The target is a HesB-like protein from Clostridiaceae.

Target sequence: MSIVNISDKATTEFLQFLKDNEVTTDTVRIHFAGMGCGGAVFNLVLDEKKDTDNIEVVEGLTFLVDKGVTEQFGELTILSADENGRGGFSIEPEKKPEGGGCAGCTSCG

Starting minibinder: NRLLYRNGFYSVTYDEKKKVITITDANGRLVAELDEKDYEAAKSAAFEFPLIADDKEKNTRTIFFSINGKNYRYRYKQ

Computed backbone of the complex, before any changes:
């Protein structure tokens, strides 16, 4: 079972981005940062693996996802701007939470 | 103002009065501003590969992102 879905092209671009910014690690955590107006919010954090992580290597890039996050959200799909056709990076969970779909709203609680 | 993106580390907000994109930390402190001109470019690439690197020894956080092939790095104390 994979925990991260990312294309070879997006992975290569990400590795090049790390090199350009002089980042020497190839290990990145997908961190669940909470619920926003558009649903679950994730970001990428440079980190080291922990016993509580699921680990997946894609083209030399190591992704860490907390086991609880994978259980709650399923596989996480990472799309670059090229792939989503929009002006931004996106991370989407396979299991989307129901009550988080308040689009454009600053108050989601 | 419009919230464009938020995580547990920083928020990105469009200030409609000033026509700028504001990046603030979790406590609401200003980290960076991009003007509206940069925002239009940023819509296509602004938060492509947004990375966060913490230096726990120095208690600093660094955010990395690219806009139109130009790399940005903002470092601030937590």
């Amino acid at each position: 079972m994979s925990i991260v879905n990312i294309s070879d092209k997006a992975t290569t671009e990400f590795l090049q981005f790390l090199k350009d910014n002089e980042v020497t690690t190839d290990t990145v955590r997908i961190h669940f940062a909470g619920m926003g107006c558009g649903g679950a919010v994730f970001n990428l954090v440079l980190d080291e693996k922990k016993d509580t992580d699921n680990i997946e290597v894609v083209e030399g890039l190591t992704f860490l996802v907390d086991k609880g996050v994978t259980e709650q959200f399923g596989e996480l799909t990472i799309l670059s701007a090229d792939e989503n056709g929009r002006g931004g990076f996106s991370i989407e969970p396979e299991k989307k939470p129901e009550g988080g779909g308040c689009a454009g709203c600053t108050s989601c609680g | 103002n419009r919230l464009l993106y938020r995580n547990g580390f920083y928020s990105v907000t469009y200030d409609e009065k000033k026509k700028v994109i504001t990046i603030t930390d979790a406590n609401g402190r200003l980290v960076a501003e991009l003007d509206e001109k940069d925002y239009e470019a940023a819509k296509s690439a602004a938060f492509e590969f947004p990375l966060i690197a913490d230096d726990k020894e120095k208690n600093t956080r660094t955010i990395f992102f690219s806009i139109n092939g130009k790399n940005y790095r903002y470092r601030y104390k937590q």

Every structure and binding effect described here is a computer prediction, not a measurement.

What does Lys43Glu/Glu48Asn/Ile52Leu do to the starting binder? Predicted binding is reduced. Binder Lys43 has no steady contact, Glu48 lies near the like-charged target Glu13, and Ile52 pairs its backbone with target Leu44 and Leu46. The variant cannot be placed confidently, so the responsible replacement is unclear.

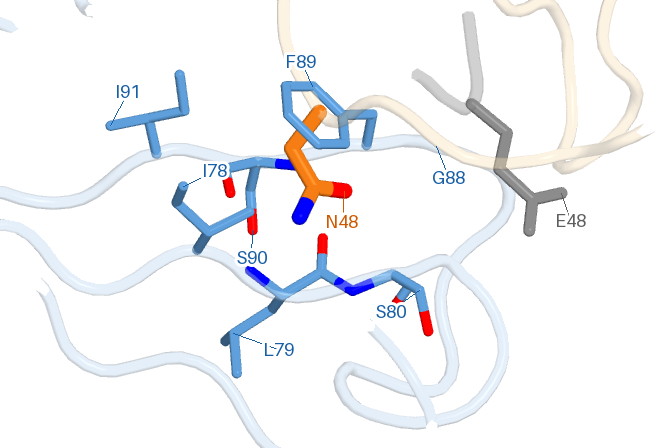
Glu48Asn is overlaid on the earlier pose near target Gly88 and Phe89, with the old side chain gray, the new one orange and target residues blue. Only one of the repeated predictions is pictured each time, with dashes for its possible hydrogen bonds; a bond that most other predictions lack is treated as absent in the text.

How does Phe49Asp fare? Predicted affinity decreases, and the pose becomes uncertain. This binder loop residue rests against target Glu13, Phe14, Phe17 and Phe89, a mostly nonpolar patch that probably suits a negative charge poorly.

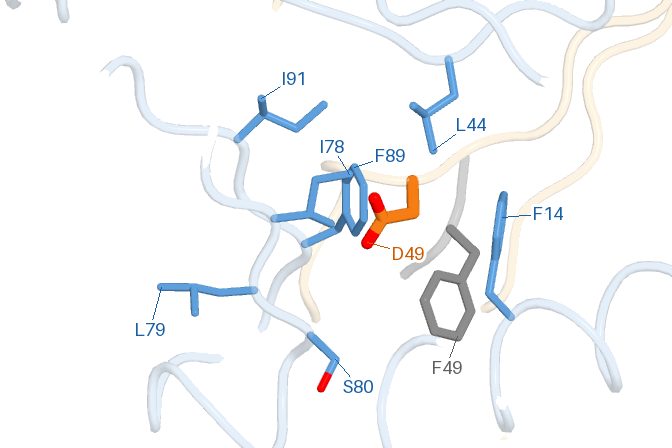
Phe49Asp is overlaid on the earlier pose near target Phe14, Leu44 and Phe89.

And Lys43Asn? It is predicted to be harmful, leaving no reliable pose. This binder helix residue has no lasting contact to lose, so the interface offers no explanation.

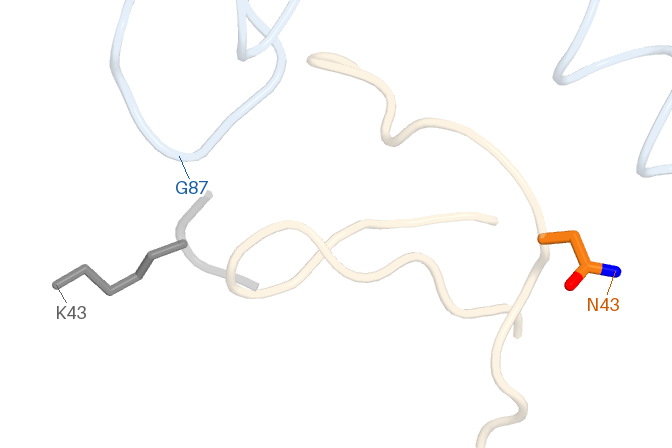
Lys43Asn is overlaid on the earlier pose with target Gly87.

What follows from Asn1Leu/Phe64Arg/Phe65Ser? The modelled interaction gets weaker, with no dependable placement. Binder Asn1 makes no steady contact and Phe65 only grazes the target, but Phe64 covers target Phe17, Asn21 and Val23. A charge may fit badly there.

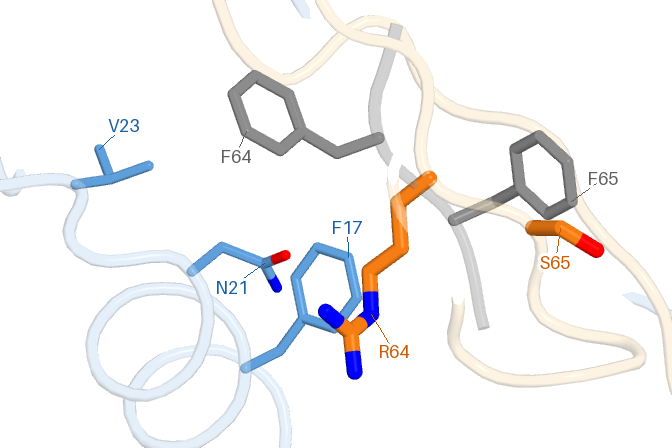
Phe64Arg and Phe65Ser are overlaid on the earlier pose near target Phe17, Asn21 and Val23.

What about Ser44Thr/Ala53Gln/Phe64Lys? The variant is less likely to bind, by the model, and its pose is uncertain. Binder position 64 again receives a charge, while Ala53, against target Leu46, becomes larger and polar. Either could matter; Ser44 has no steady contact.

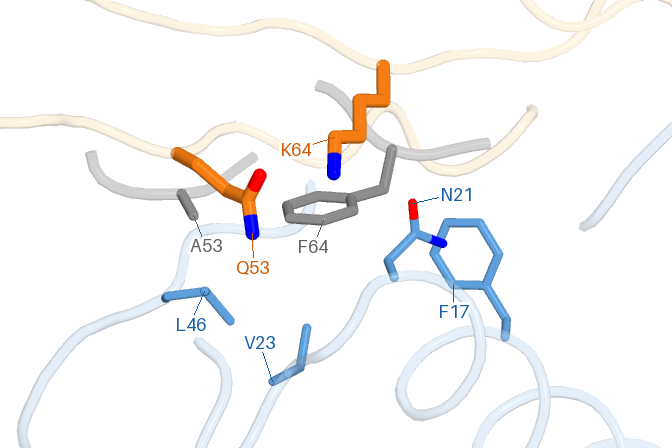
Phe64Lys and Ala53Gln are shown with target Phe17, Asn21, Val23 and Leu46.

Where does Phe9Glu/Phe49Gly take the design? Predicted binding is improved, and this becomes the current lead. Binder position 9 trades packing on target His31, Asn43 and Val45 for a hydrogen bond to Asn43. Gly49 gives up the ring's packing but bonds backbone to backbone with target Phe89, perhaps because glycine lets the loop approach closely. The pose shifts, bringing binder Phe47 against target Gly88 and binder Arg73 to the backbone of target Asn21. Neither replacement can be credited alone.

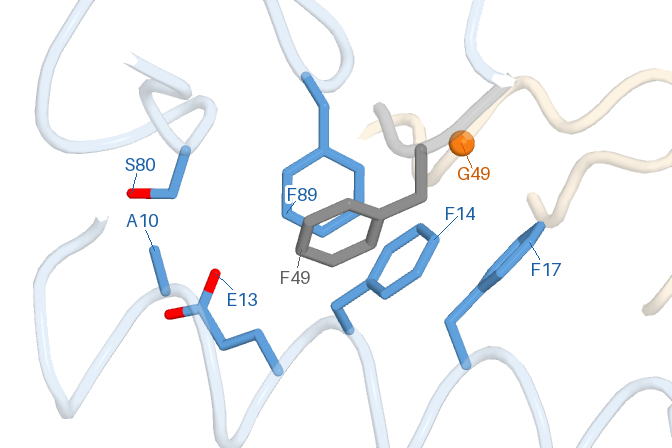
Phe49Gly is shown with target Glu13, Phe14, Phe17 and Phe89.

How does the current lead respond to Tyr5Ser/Arg6Ile/Gly8Val? Predicted affinity decreases. Binder Tyr5 lies against target Gly88, while Arg6 and Gly8 only brush the target. Valine may strain the loop at position 8, but without a reliable pose this is conjecture.

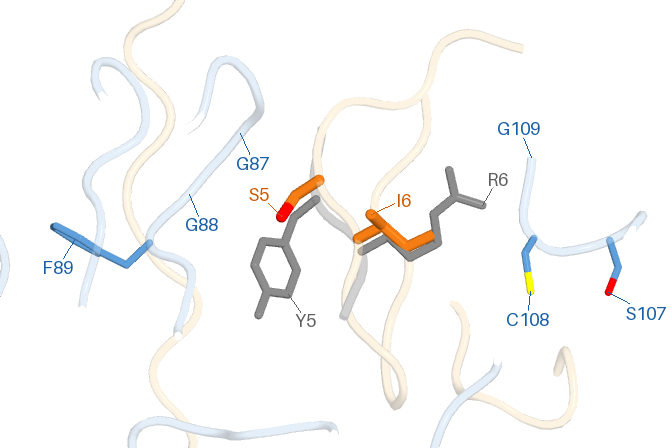
Tyr5Ser and Arg6Ile are overlaid on the earlier pose near target Gly87, Gly88 and Gly109.

What is the effect of Glu9Lys/Phe64Met/Tyr72Glu? The modelled interaction gets much weaker, and no convincing pose emerges. The step reverses the charge of the binder residue bonded to target Asn43 and alters two others near target Asn21. Their effects cannot be separated.

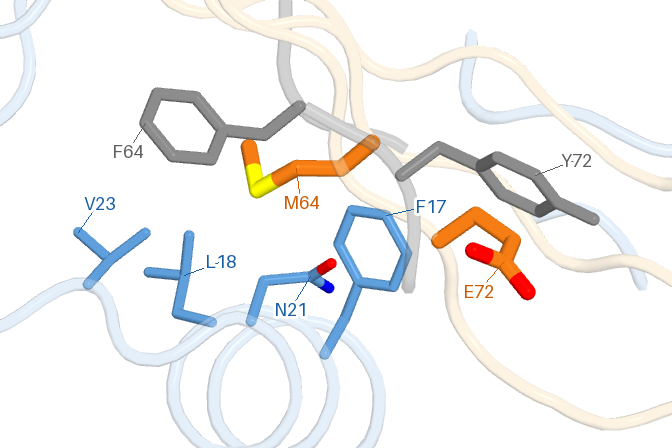
Phe64Met and Tyr72Glu are shown with target Phe17, Leu18, Asn21 and Val23.

What does Glu48Gln do? Predicted binding is essentially unchanged, and the current lead stays. Both side chains lie against target Phe17. Glutamine removes a like charge near target Asp20, but that repulsion appears to cost little.

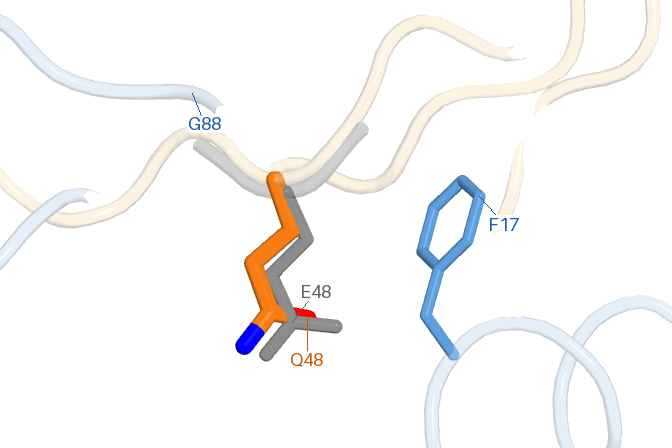
Glu48Gln is shown with target Phe17 and Gly88.

And Tyr72His? The model finds it harmful and cannot settle on a pose. Binder Tyr72 hardly reaches target Asn21, so its contacts do not explain this.

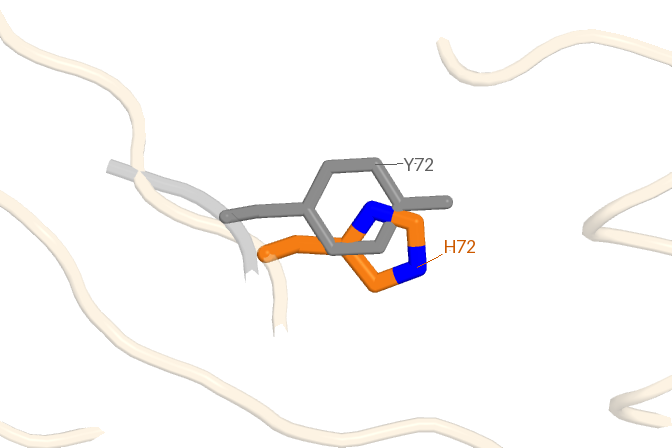
Tyr72His is shown with no target residue close enough to draw.

What comes of Phe47Gln/Ala53Val/Phe65Trp? Predicted binding is reduced, with the placement in doubt. Binder Phe47 covers target Gly87 and Gly88, whose exposed backbone may suit a flat ring better than glutamine. Added bulk at binder position 53, beside target Leu46, or at the peripheral position 65 could also contribute.

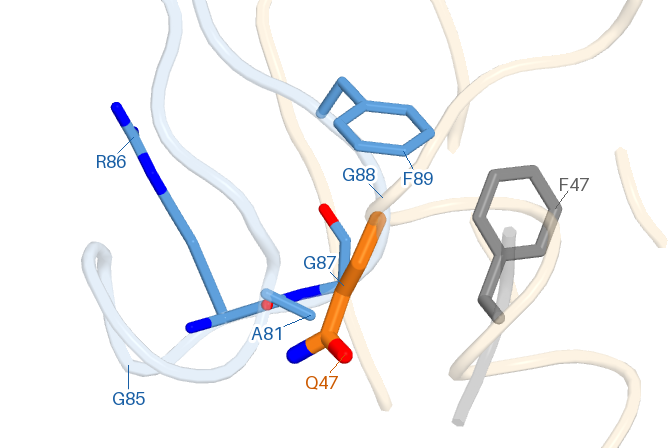
Phe47Gln is overlaid on the earlier pose near target Arg86, Gly87 and Gly88.

How does Asn7Ala/Glu48Gln/Asn71Ser compare? Predicted affinity increases, and all three carry forward. Binder position 7 loses its hydrogen bond to target Asn43, while binder Glu9 gains a backbone bond to that residue. Gln48 touches target Phe17 and Phe89, and Ser71 keeps a bond to the backbone of target Asp20. Since Glu48Gln alone was neutral, the gain probably involves the other replacements.

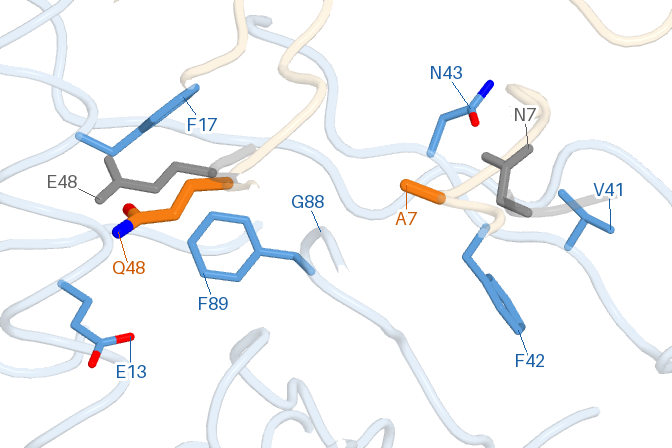
Glu48Gln and Asn7Ala are shown with target Phe17, Asn43, Gly88 and Phe89.

What happens with Gly8Tyr/Phe64Trp? Predicted binding is greatly reduced. Binder Tyr8 reaches target Phe42, Leu44, Phe89 and Ile91, and Trp64 adds target Val23 and Leu46 to its contact with Asn21. Yet the backbone bonds from binder Glu9 to target Asn43 and from binder Phe47 to target Gly88 disappear. The extra bulk seems to disrupt pairing that matters more than the new packing.

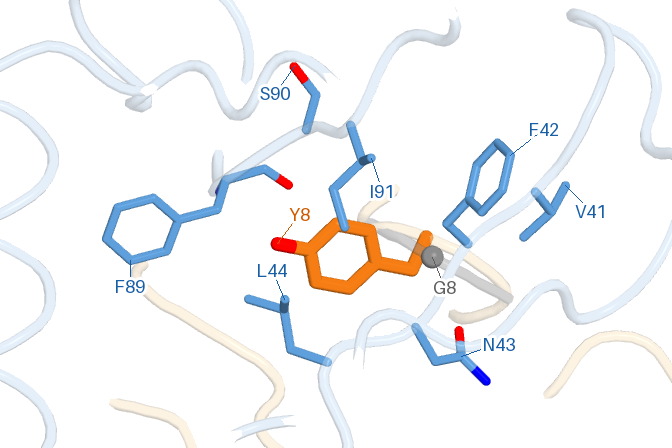
Gly8Tyr is shown with target Phe42, Leu44, Phe89 and Ile91.

What does the reversal Ala7Asn show? The modelled interaction gets weaker. Binder Asn7 regains its hydrogen bond to target Asn43, but binder Glu9 loses its backbone bond there. This single replacement shows that alanine is preferred, perhaps because it leaves room for Glu9 to pair.

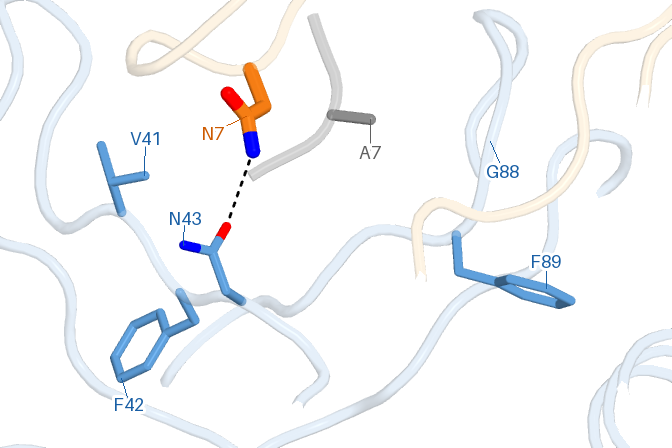
Ala7Asn is shown with target Asn43, Gly88 and Phe89.

And Tyr5Phe/Glu9Asp/Ile52Phe? The design is less likely to bind, by the model. Binder Phe52 keeps isoleucine's contacts, but Phe5 loses touch with target Gly87, and Asp9 makes neither bond to target Asn43. Aspartate may be too short, though this step does not isolate it.

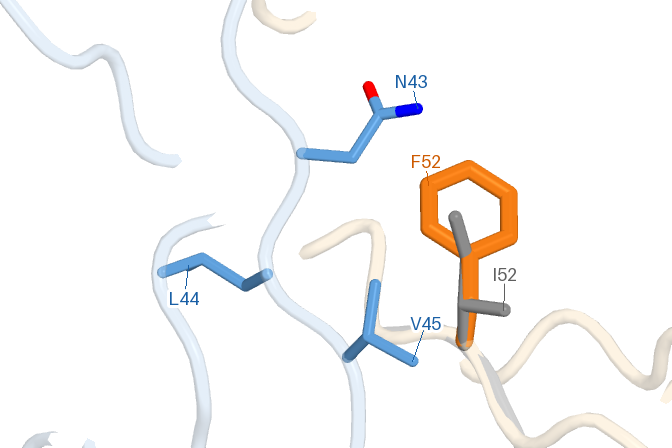
Ile52Phe is shown with target Asn43, Leu44 and Val45.

What does Gly49Met/Ile52Pro/Ser71Gln bring? Predicted affinity decreases sharply, and no trustworthy pose remains. All three binder positions bond to target backbone: 49 to Phe89, 52 to Leu44 and Leu46, and 71 to Asp20. Proline lacks the amide hydrogen needed for strand pairing, and methionine may crowd the loop.

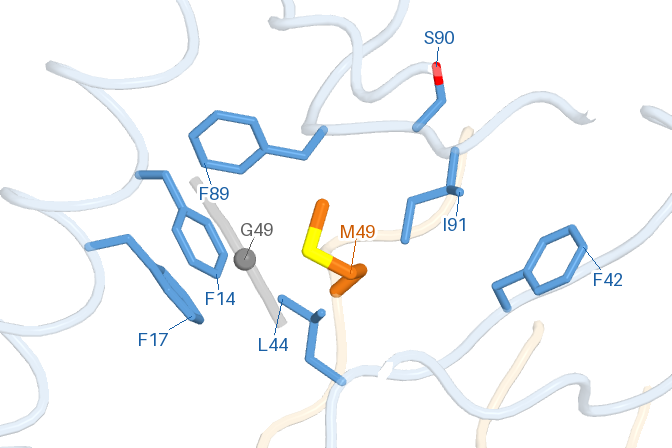
Gly49Met is shown with target Phe14, Phe17, Leu44 and Phe89.

How does Tyr5Ser/Thr13Val/Phe64Ile turn out? Predicted binding is improved, making this the current lead. The small hydroxyl side chain of binder Ser5 suits the exposed backbone of target Arg86 and Gly87, and the residue now hydrogen-bonds to both. Ile64 still touches target Asn21, to which binder Ser71 gains a bond, while Val13 has no steady contact. The credit cannot be divided, but Ser5 evidently works in this combination despite its earlier showing.

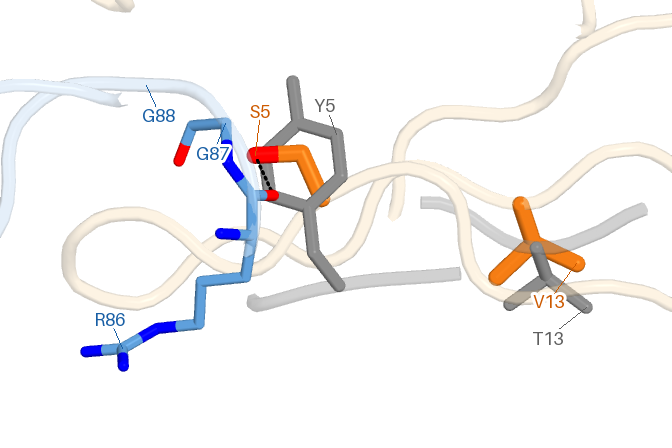
Tyr5Ser and Thr13Val are shown with target Arg86, Gly87 and Gly88.

What about Arg6Glu/Gly49Pro? The pair is predicted to be harmful. In a shifted pose, binder Glu6 bonds to the backbone of target Cys37, and Pro49 nestles against target Leu44, Phe89 and Ile91. Lost are the backbone bond at position 49, both Ser5 bonds and the Phe47 bond to target Gly88. The new contacts apparently do not compensate.

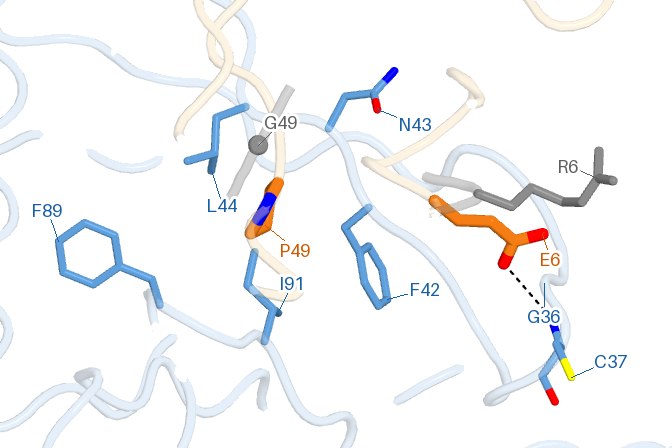
Gly49Pro and Arg6Glu are shown near target Cys37, Leu44 and Phe89, with the old binder laid onto the new pose.

What does Ala46Arg do? The modelled interaction gets stronger, and the replacement is kept. Alanine in this binder loop makes no steady contact, whereas the long, positive arginine forms a salt bridge with target Asp82, the likely source of the gain.

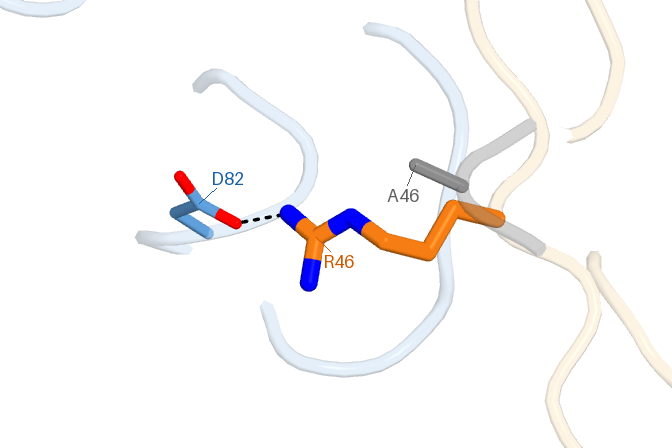
Ala46Arg is shown with target Asp82.

This design is the best overall, with a confidently modelled interface and far better predicted binding than the start.

Final sequence: NRLLSRAGEYSVVYDEKKKVITITDANGRLVAELDEKDYEAAKSARFQGPLIADDKEKNTRTIIFSINGKSYRYRYKQ

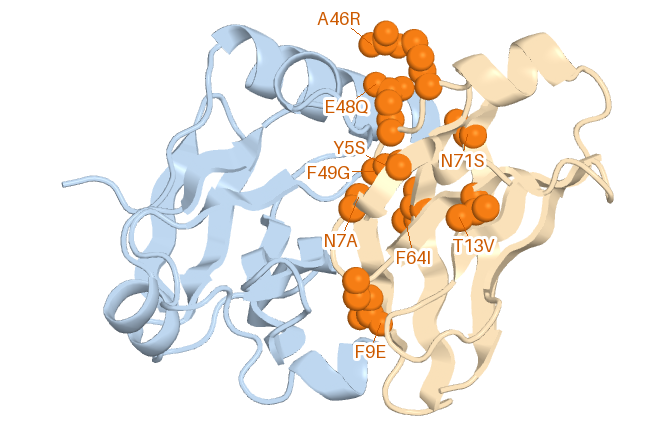
The final complex has the target in pale blue, the binder in pale orange and side chains that differ from the start as orange spheres.

The predictions favor a binder that pairs with this target's backbone. Binder Ile52 bonds to target Leu44 and Leu46, while the nonpolar Leu51 fits against target Phe17, Val23, Val28, Leu44 and Leu46. Binder Phe47 and Gly49 pair with target Gly88 and Phe89, suggesting a ring at 47 and no side chain at 49.

Around this core, the model favors a small hydroxyl at binder position 5 for target Arg86 and Gly87, alanine at 7, glutamate at 9 for target Asn43, and arginine at 46 for target Asp82. Target Asn21 is held by binder Ile64 and by hydrogen bonds from Ser66, Ser71 and Arg73.

The predictions argue against aspartate at binder position 49 and, less directly, against charge at 64, bulk at 8 and proline at 49 or 52. New packing is unpromising when it costs backbone hydrogen bonds.